Substitutions in a nanobody against a bacterial nuclear transport factor 2 family protein

Target sequence: MSTEDVVNHHLALFGAGDVDATMEDYTDDSVLILPDATLTGLSTIRAAFTDFYEGLFKPGTYEFTMDRTEVSGDTGYILWHSTNLGADVKLGTDTFVIRDGKIVVQTFAALIEEK

Starting nanobody (numbered sequentially, not by an antibody scheme): QVQLVESGGGLVQAGDSLRLACAASGINVIFQSMGWFRQAPGKEREYIARITPLGGKTYYADSVKGRYTISRDNAKNTAYLQMNSLKPEDTANYYCAAGRVYRKTFRESDVDYWGQGTQVTVSS

Backbone model:
């Protein structure tokens, strides 16, 4: 799968809130870098997506808008915003580094405004 | 199974400081509103402090503002309450609380998980 294909696949699965399918795009060497934590490996990253899909990004409870998508070589970049239950994400961004059809590094940052 | 385990309570004198810890298992504190409530004898349980998921904004009840600091250590999956300048009026059972709530307000009805409580007694 191309870099663009992996990023689009991840976004579709994120929208569906399917944690098992989401984890197929990661490996035990994958790293998810959050504003105040770095998560390494399948078990820790699964726990993060479980928390996302049970909380801020529970399917059916938020509206997501893609503001920009860029792909350059093995790197994907998204800029987005959302309106969520009890809060808004005023600015969200992710960067993905893809190798062998897998997400090996992902960064996530979000400016969250509580209502 | 989710567990919140408080520690650090005890008997102290007015003006002392005390640090409470809430060790979490079965949840990740970075994705929770972690908070502290307290209940003095004969009173309703009251909200005192909260740290938000992601980003870690902090909120305090007026009765403790400026004296208490809530924080978390993501690597230890633990929330903390630093209590300074303690008064006899702060004597209470202190409860750790967690909920997946992103609103500014954090009420008892928003709490998904409670700790067992730890007693803080402040003598004059």
């Amino acid at each position: 799968m191309s870099t663009e294909d992996v990023v689009n696949h991840h976004l579709a699965l994120f929208g569906a809130g399917d944690v098992d399918a989401t984890m197929e795009d990661y490996t035990d060497d994958s790293v998810l870098i959050l504003p105040d934590a770095t998560l390494t490996g399948l078990s820790t990253i699964r726990a993060a997506f479980t928390d996302f899909y049970e909380g801020l990004f529970k399917p059916g409870t938020y509206e997501f808008t893609m503001d920009r998508t860029e792909v350059s070589g093995d790197t994907g970049y998204i800029l987005w915003h959302s309106t969520n239950l009890g809060a808004d994400v005023k600015l969200g961004t992710d960067t993905f580094v893809i190798r062998d059809g897998k997400i090996v590094v992902q960064t996530f940052a979000a400016l969250i405004e509580e209502k | 199974q989710v567990q919140l385990v408080e520690s650090g309570g005890g008997l102290v004198q007015a003006g002392d400081s005390l640090r409470l810890a809430c060790a979490a298992s079965g949840i990740n504190v970075i994705f929770q509103s972690m908070g502290w409530f307290r209940q003095a004898p004969g009173k309703e349980r009251e909200y005192i402090a909260r740290i938000t998921p992601l980003g870690g904004k902090t909120y305090y009840a007026d009765s403790v503002k400026g004296r208490y600091t809530i924080s978390r250590d993501n690597a230890k999956n633990t929330a903390y309450l630093q209590m300074n300048s303690l008064k006899p009026e702060d004597t209470a059972n202190y409860y750790c609380a967690a909920g997946r709530v992103y609103r500014k307000t954090f009420r008892e009805s928003d709490v998904d998980y409670w700790g067992q409580g730890t007693q803080v007694t402040v003598s004059s």

All structures, and all judgments of whether binding rises, falls or holds, are computed rather than measured.

(1) With Phe31Trp and Tyr102His applied, binding is predicted to be greatly reduced. In the parent, Phe31 of CDR1 rests against target Leu34, Ala48, Asp51 and Phe52, and Tyr102 of CDR3 against target Leu56 and Ala87. The variant cannot be placed reliably; tryptophan may be too large, or histidine too polar.

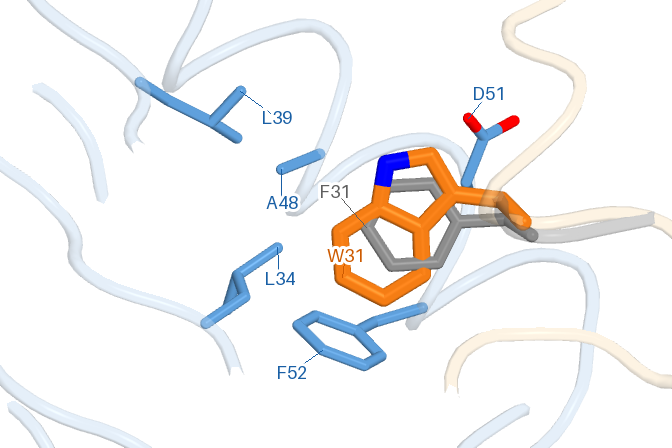
Phe31Trp, laid onto the parent's pose near target Leu34, Asp51 and Phe52, with the old side chain gray, the new orange and target residues blue. Here and below, any dashes link polar atoms that lie close in one sampled model; some don't hold up in repeat predictions, and the text doesn't count them.

(2) Summary for Ile30Val, Gln32His, Thr52Ser and Arg103Gly: a predicted improvement. Arg103 only leaned on target Gly86, whereas Gly103 hydrogen-bonds through its backbone to Gly86 and Glu114. Ser52 of CDR2 also bonds to target Glu114, and Tyr102 gains contact with both target residues. Val30 loosens its hold and His32 only grazes target Asp51. Smaller side chains plausibly allow a closer approach to Glu114, though no substitution is isolated. This variant becomes the parent.

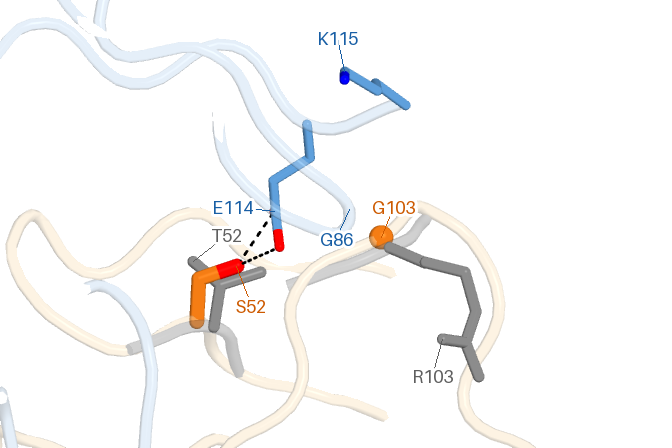
Arg103Gly and Thr52Ser with target Gly86, Glu114 and Lys115.

(3) In mutant Leu54Asn, Arg100Lys, Tyr102Asn and Gly103Phe, predicted binding is sharply diminished, and no dependable pose emerges. The parent's Leu54 lies on target Phe52 and Phe108, and Arg100 forms salt bridges with target Asp51 and Glu54. Lysine keeps the charge, but the asparagines sacrifice nonpolar surface and phenylalanine may crowd the backbone bonds at 103.

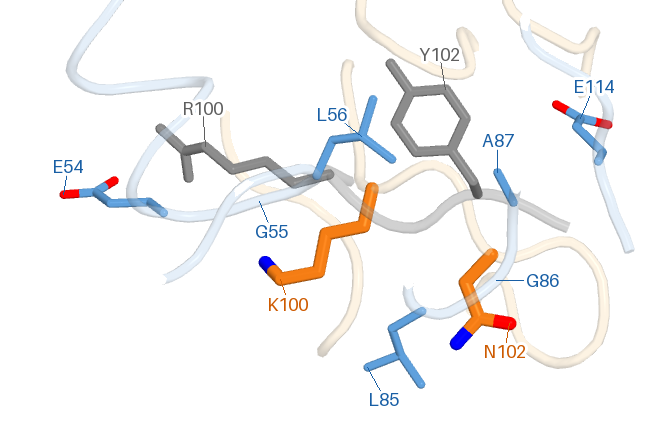
Tyr102Asn and Arg100Lys with target Glu54, Leu56 and Ala87.

(4) The computed verdict for Tyr59Glu and Tyr102Phe is worsened binding. Tyr59 hydrogen-bonded to target Glu114; glutamate makes no lasting contact and may be repelled. Phe102 still meets target Leu56, Ala87 and Ile112 but, lacking the hydroxyl, no longer reaches Gly86 or Glu114. The Gly103 bond to target Glu114 and framework Arg72's salt bridge to target Asp36 also disappear.

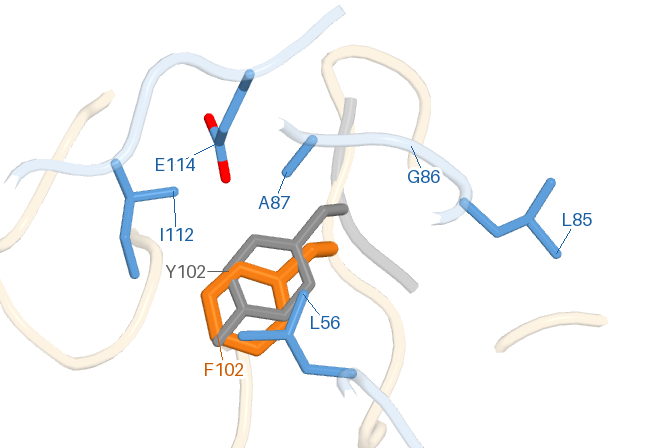
Tyr102Phe with target Leu56, Gly86, Ile112 and Glu114.

(5) With Asn28Leu and Gly55Ser applied, binding is predicted to be enhanced. Asn28 hardly reached the target, whereas Leu28 settles against helical target residues Thr44, Ala47 and Ala48, its backbone bonding to Asp51. These small side chains plausibly suit a nonpolar partner. Ser55 makes no persistent contact, so leucine is the likelier contributor. Both substitutions are carried forward.

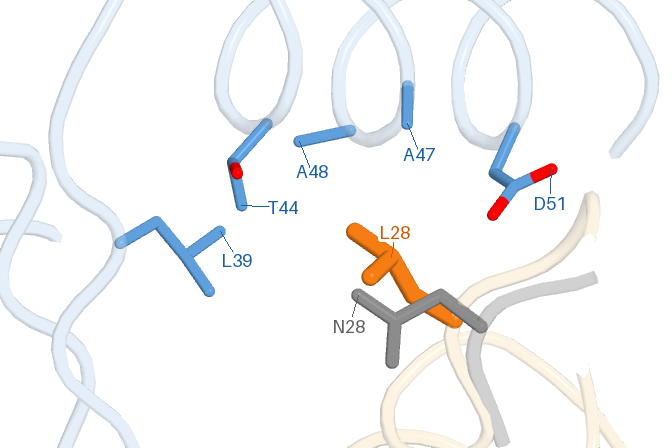
Asn28Leu with target Thr44, Ala47, Ala48 and Asp51.

(6) Summary for Leu28Met and His32Lys: a predicted setback. Met28 keeps only target Ala47 of leucine's partners, and Val30 loses target Leu34. Lys32 turns a glancing contact with target Asp51 into a salt bridge, which apparently does not repay the lost packing.

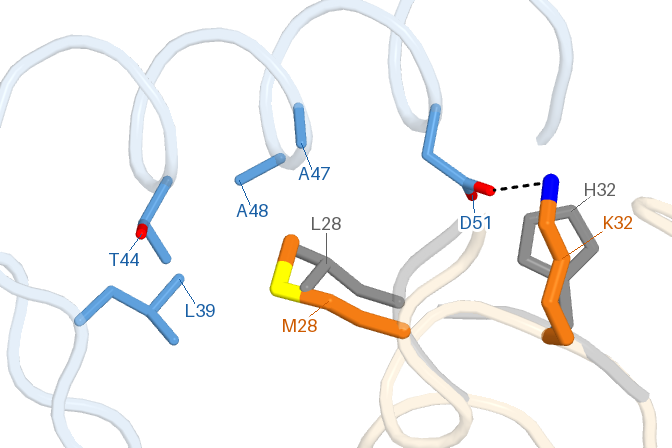
Leu28Met and His32Lys with target Thr44, Ala47 and Asp51.

(7) In mutant Phe31Arg and His32Arg, predicted binding is greatly diminished, with no trustworthy pose. Target Asp51 offers a nearby counter-charge, but Phe31 sits among target Leu34, Leu39, Ala48 and Phe52, where burying an arginine is probably costly.

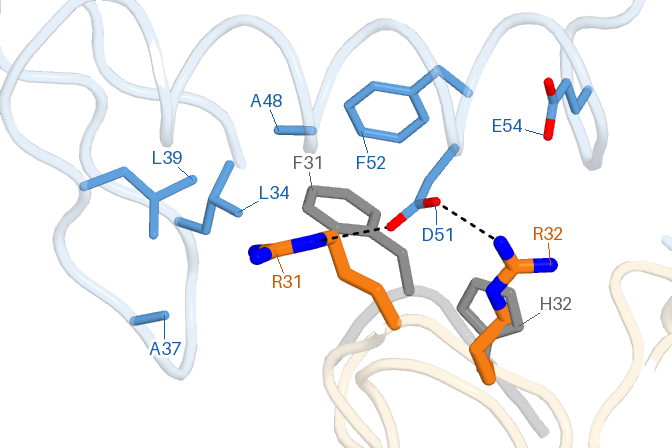
Phe31Arg and His32Arg with target Leu34, Asp51 and Phe52.

(8) The computed verdict for Ile27Val, Val30Pro, Phe31Trp and Leu54Ser is much worse binding, with placement uncertain. Ile27 only brushed target Asp51, but Val30 touched target Leu34, and Leu54 covered target Phe108 and Ile112. Proline may distort CDR1, tryptophan again adds bulk, and serine offers little nonpolar surface.

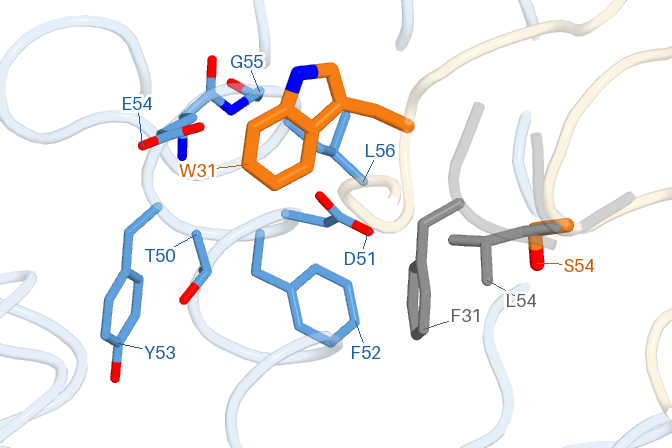
Phe31Trp and Leu54Ser, laid onto the parent's pose, with target Asp51, Phe52 and Leu56.

(9) With Phe31Gly and Ser33Ala applied, binding is predicted to be enhanced. Gly31 gives up phenylalanine's extensive packing and merely skims target Asp51, while Val30 gains target Ala37. Residue 33 has no stable contact before or after. The contacts do not explain the gain; glycine may relieve strain in the loop. This variant becomes the parent.

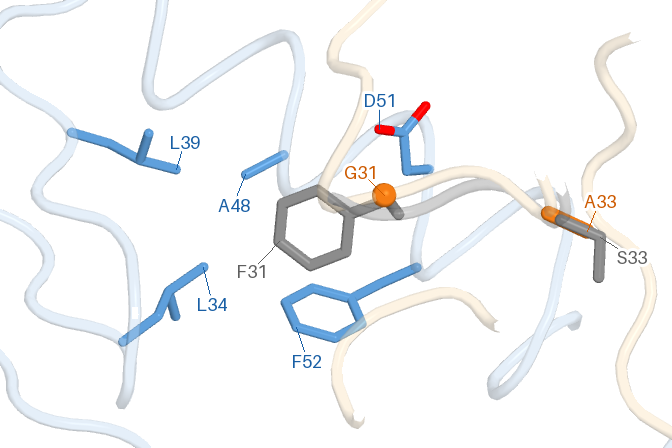
Phe31Gly and Ser33Ala with target Leu34, Ala48 and Phe52.

(10) Summary for Leu28Lys and Arg100Asp: a large predicted setback, without a credible pose. Aspartate replaces the partner of target Asp51 and Glu54 with a like charge, and lysine brings charge to leucine's largely nonpolar site. Either could be responsible.

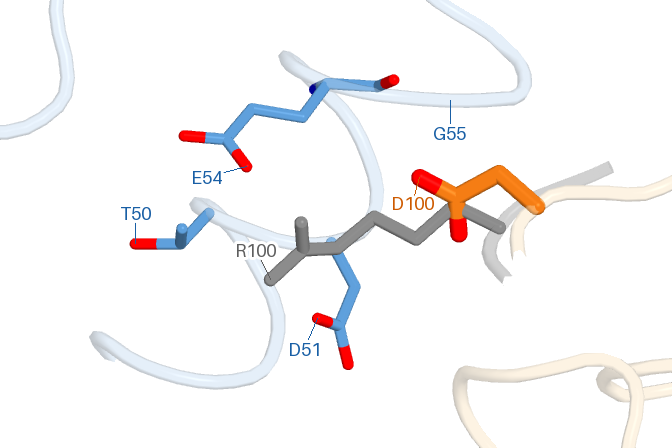
Arg100Asp, laid onto the parent's pose, with target Asp51 and Glu54.

(11) In mutant Leu28Met, Arg100His, Tyr102Arg and Gly103Asn, predicted binding falls steeply and the pose is unresolved. Histidine, short and mostly neutral, is unlikely to preserve Arg100's salt bridges, and arginine seems ill-suited to Tyr102's place against target Leu56 and Ile112. The helix packing at 28 and backbone bonds at 103 may suffer too.

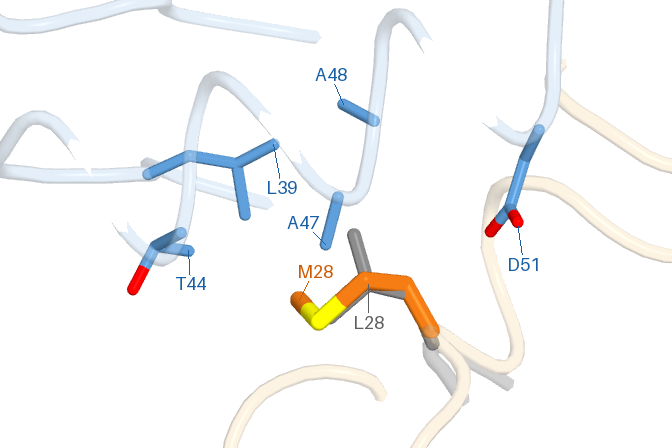
Leu28Met with target Thr44, Ala47 and Ala48.

(12) The computed verdict for Leu28Gln and Ser52Tyr is much worse binding, and no reliable complex emerges. Glutamine puts a polar amide where leucine met the target's helix, and tyrosine probably cannot fit where Ser52 bonded to target Glu114.

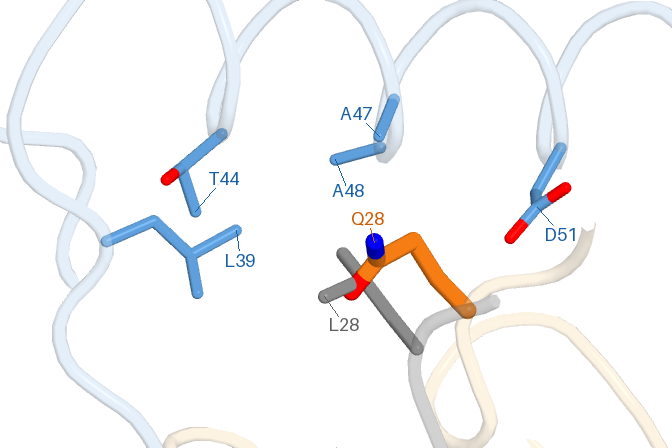
Leu28Gln with target Thr44, Ala47 and Ala48.

(13) With Leu54Tyr and Tyr59Leu applied, binding is predicted to be greatly reduced. Tyr54 lies against target Leu34 and Phe52 instead of Phe108 and Ile112. Leu59 cannot supply tyrosine's hydrogen bond to target Glu114, and Gly103's bond to that residue also goes. The new aromatic contacts apparently do not compensate.

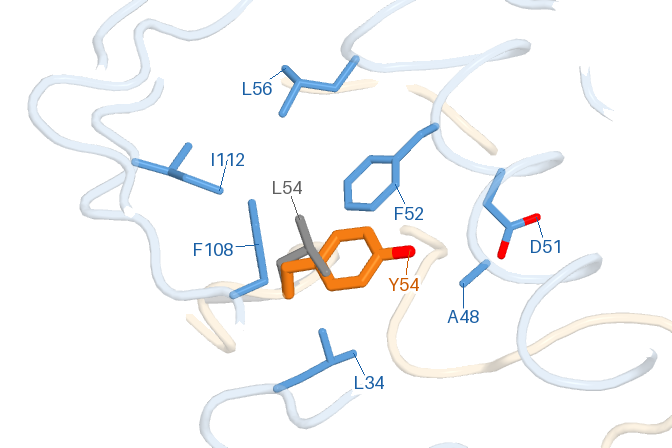
Leu54Tyr with target Leu34, Phe52, Phe108 and Ile112.

(14) Summary for Pro53Asp and Gly103Tyr: a large predicted setback. Pro53 grazed target Glu114, and Asp53 makes no consistent contact. Tyr103 touches target Gly86 but loses both of glycine's backbone hydrogen bonds, while Tyr102 slips off target Ile112. As with the original arginine, a side chain here seems to hinder close approach.

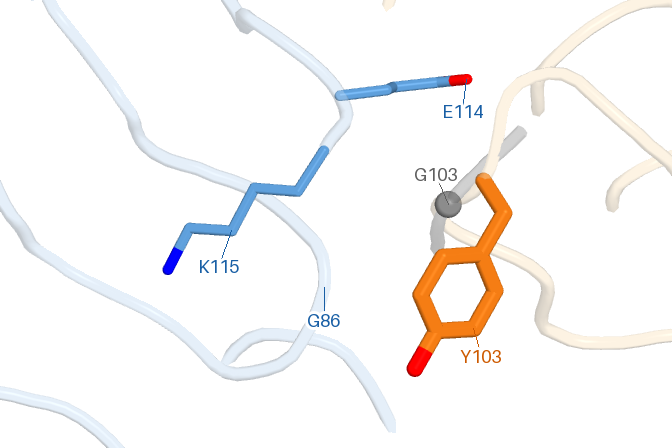
Gly103Tyr with target Gly86, Glu114 and Lys115.

(15) In mutant Gly31Leu, Leu54Ser, Tyr59Gln and Tyr102Phe, predicted binding is sharply diminished, with no convincing placement. Bulk returns at 31, Leu54's packing on target Phe108 and Ile112 is presumably lost, and both tyrosines that reached target Glu114 are replaced. Their separate costs are unknown.

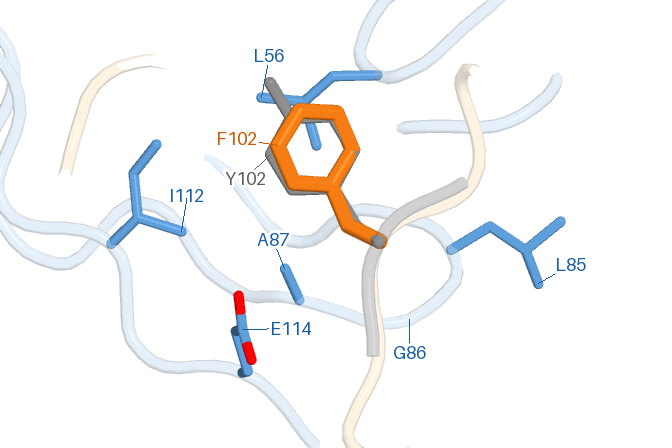
Tyr102Phe with target Leu56, Ile112 and Glu114.

(16) The computed verdict for Val30Met and Pro53Lys is much worse binding, with the pose undetermined. Methionine may overfill valine's place against target Leu34 and Ala37. Lysine could in principle pair with target Glu114, but removing proline may unsettle CDR2.

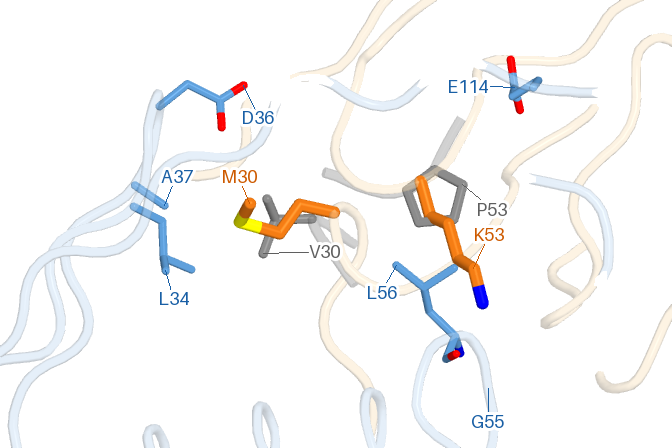
Val30Met and Pro53Lys with target Leu34, Ala37 and Glu114.

(17) With Val30Ile, Gly31Leu, His32Phe and Ser55Gln applied, binding is predicted to be reduced. Ile30 adds contact with target Asp36, Leu31 meets target Ala48 and Asp51, and Gln55 bonds to the backbone of target Ile112; Phe32 stays peripheral. However, framework Arg72 loses its salt bridge to target Asp36, and Asn74 its contact with target Ala37. The added bulk may displace the framework.

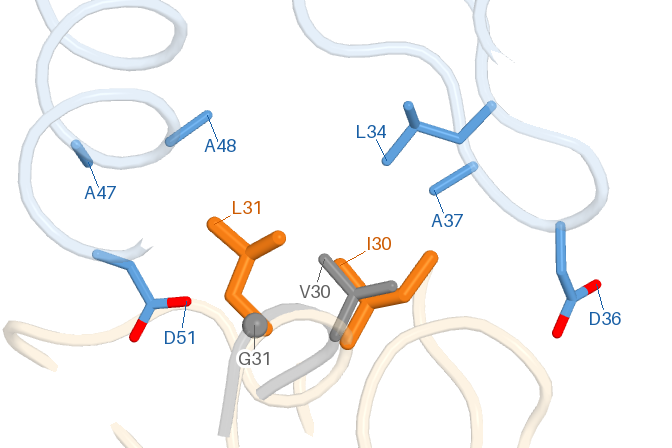
Val30Ile and Gly31Leu with target Leu34, Asp36, Ala48 and Asp51.

(18) Summary for Ser52Lys and Tyr102Thr: a large predicted setback, with no dependable pose. Lysine complements target Glu114 in charge but may be too long for serine's site. Threonine is probably too short to span target Leu56, Ala87 and Ile112 as tyrosine did.

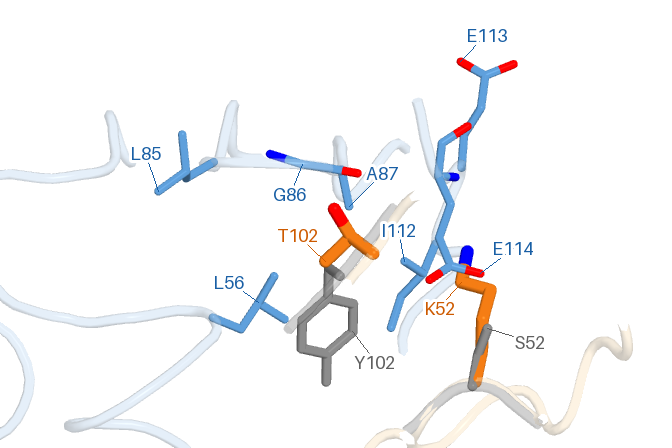
Tyr102Thr and Ser52Lys, laid onto the parent's pose, with target Leu56, Ile112 and Glu114.

(19) In mutant His32Tyr and Ser55Asp, predicted binding is diminished. Tyr32, like histidine, scarcely meets target Asp51. Asp55 places a negative charge close to target Glu114, which serine only brushed, making repulsion the likelier cause.

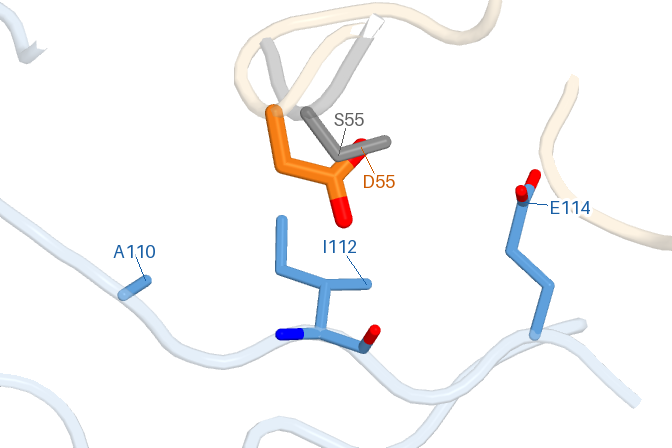
Ser55Asp with target Ala110, Ile112 and Glu114.

The best design is variant 9, predicted to bind far better than the start and with a confidently modelled interface. It carries Asn28Leu, Ile30Val, Phe31Gly, Gln32His, Ser33Ala, Thr52Ser, Gly55Ser and Arg103Gly.

Final sequence: QVQLVESGGGLVQAGDSLRLACAASGILVVGHAMGWFRQAPGKEREYIARISPLSGKTYYADSVKGRYTISRDNAKNTAYLQMNSLKPEDTANYYCAAGRVYGKTFRESDVDYWGQGTQVTVSS

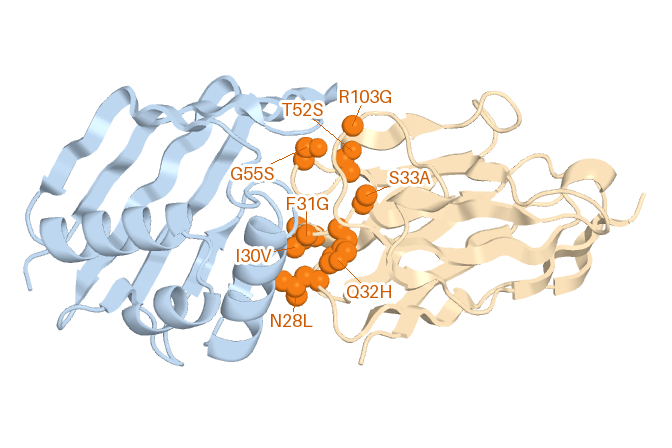
The final complex, with the target pale blue, the binder pale orange and side chains that differ from the start as orange spheres.

The predictions favor a binder that answers this target's acidic residues. Target Glu114 takes a salt bridge from Arg50 and hydrogen bonds from Ser52, Tyr59 and the Gly103 backbone. Arg100 pairs with target Asp51 and Glu54, while framework Arg72 and Asn74 hold target Asp36. Lys57 and the Lys104 backbone bond to the main chain of target Ile112 and Lys115, respectively.

Nonpolar contacts appear to need closely fitted side chains: Leu28 on the helix at target Ala47 and Ala48, Val30 on target Leu34 and Ala37, Leu54 on target Phe108 and Ile112, and Tyr102 across target Leu56, Ala87 and Ile112. Since every variant combines substitutions, these preferences are inferred. The predictions argue against bulk at binder positions 31, 52 and 103, polar side chains at 28 and 54, acids at 55, 59 and 100, and giving up established contacts simply to add new ones.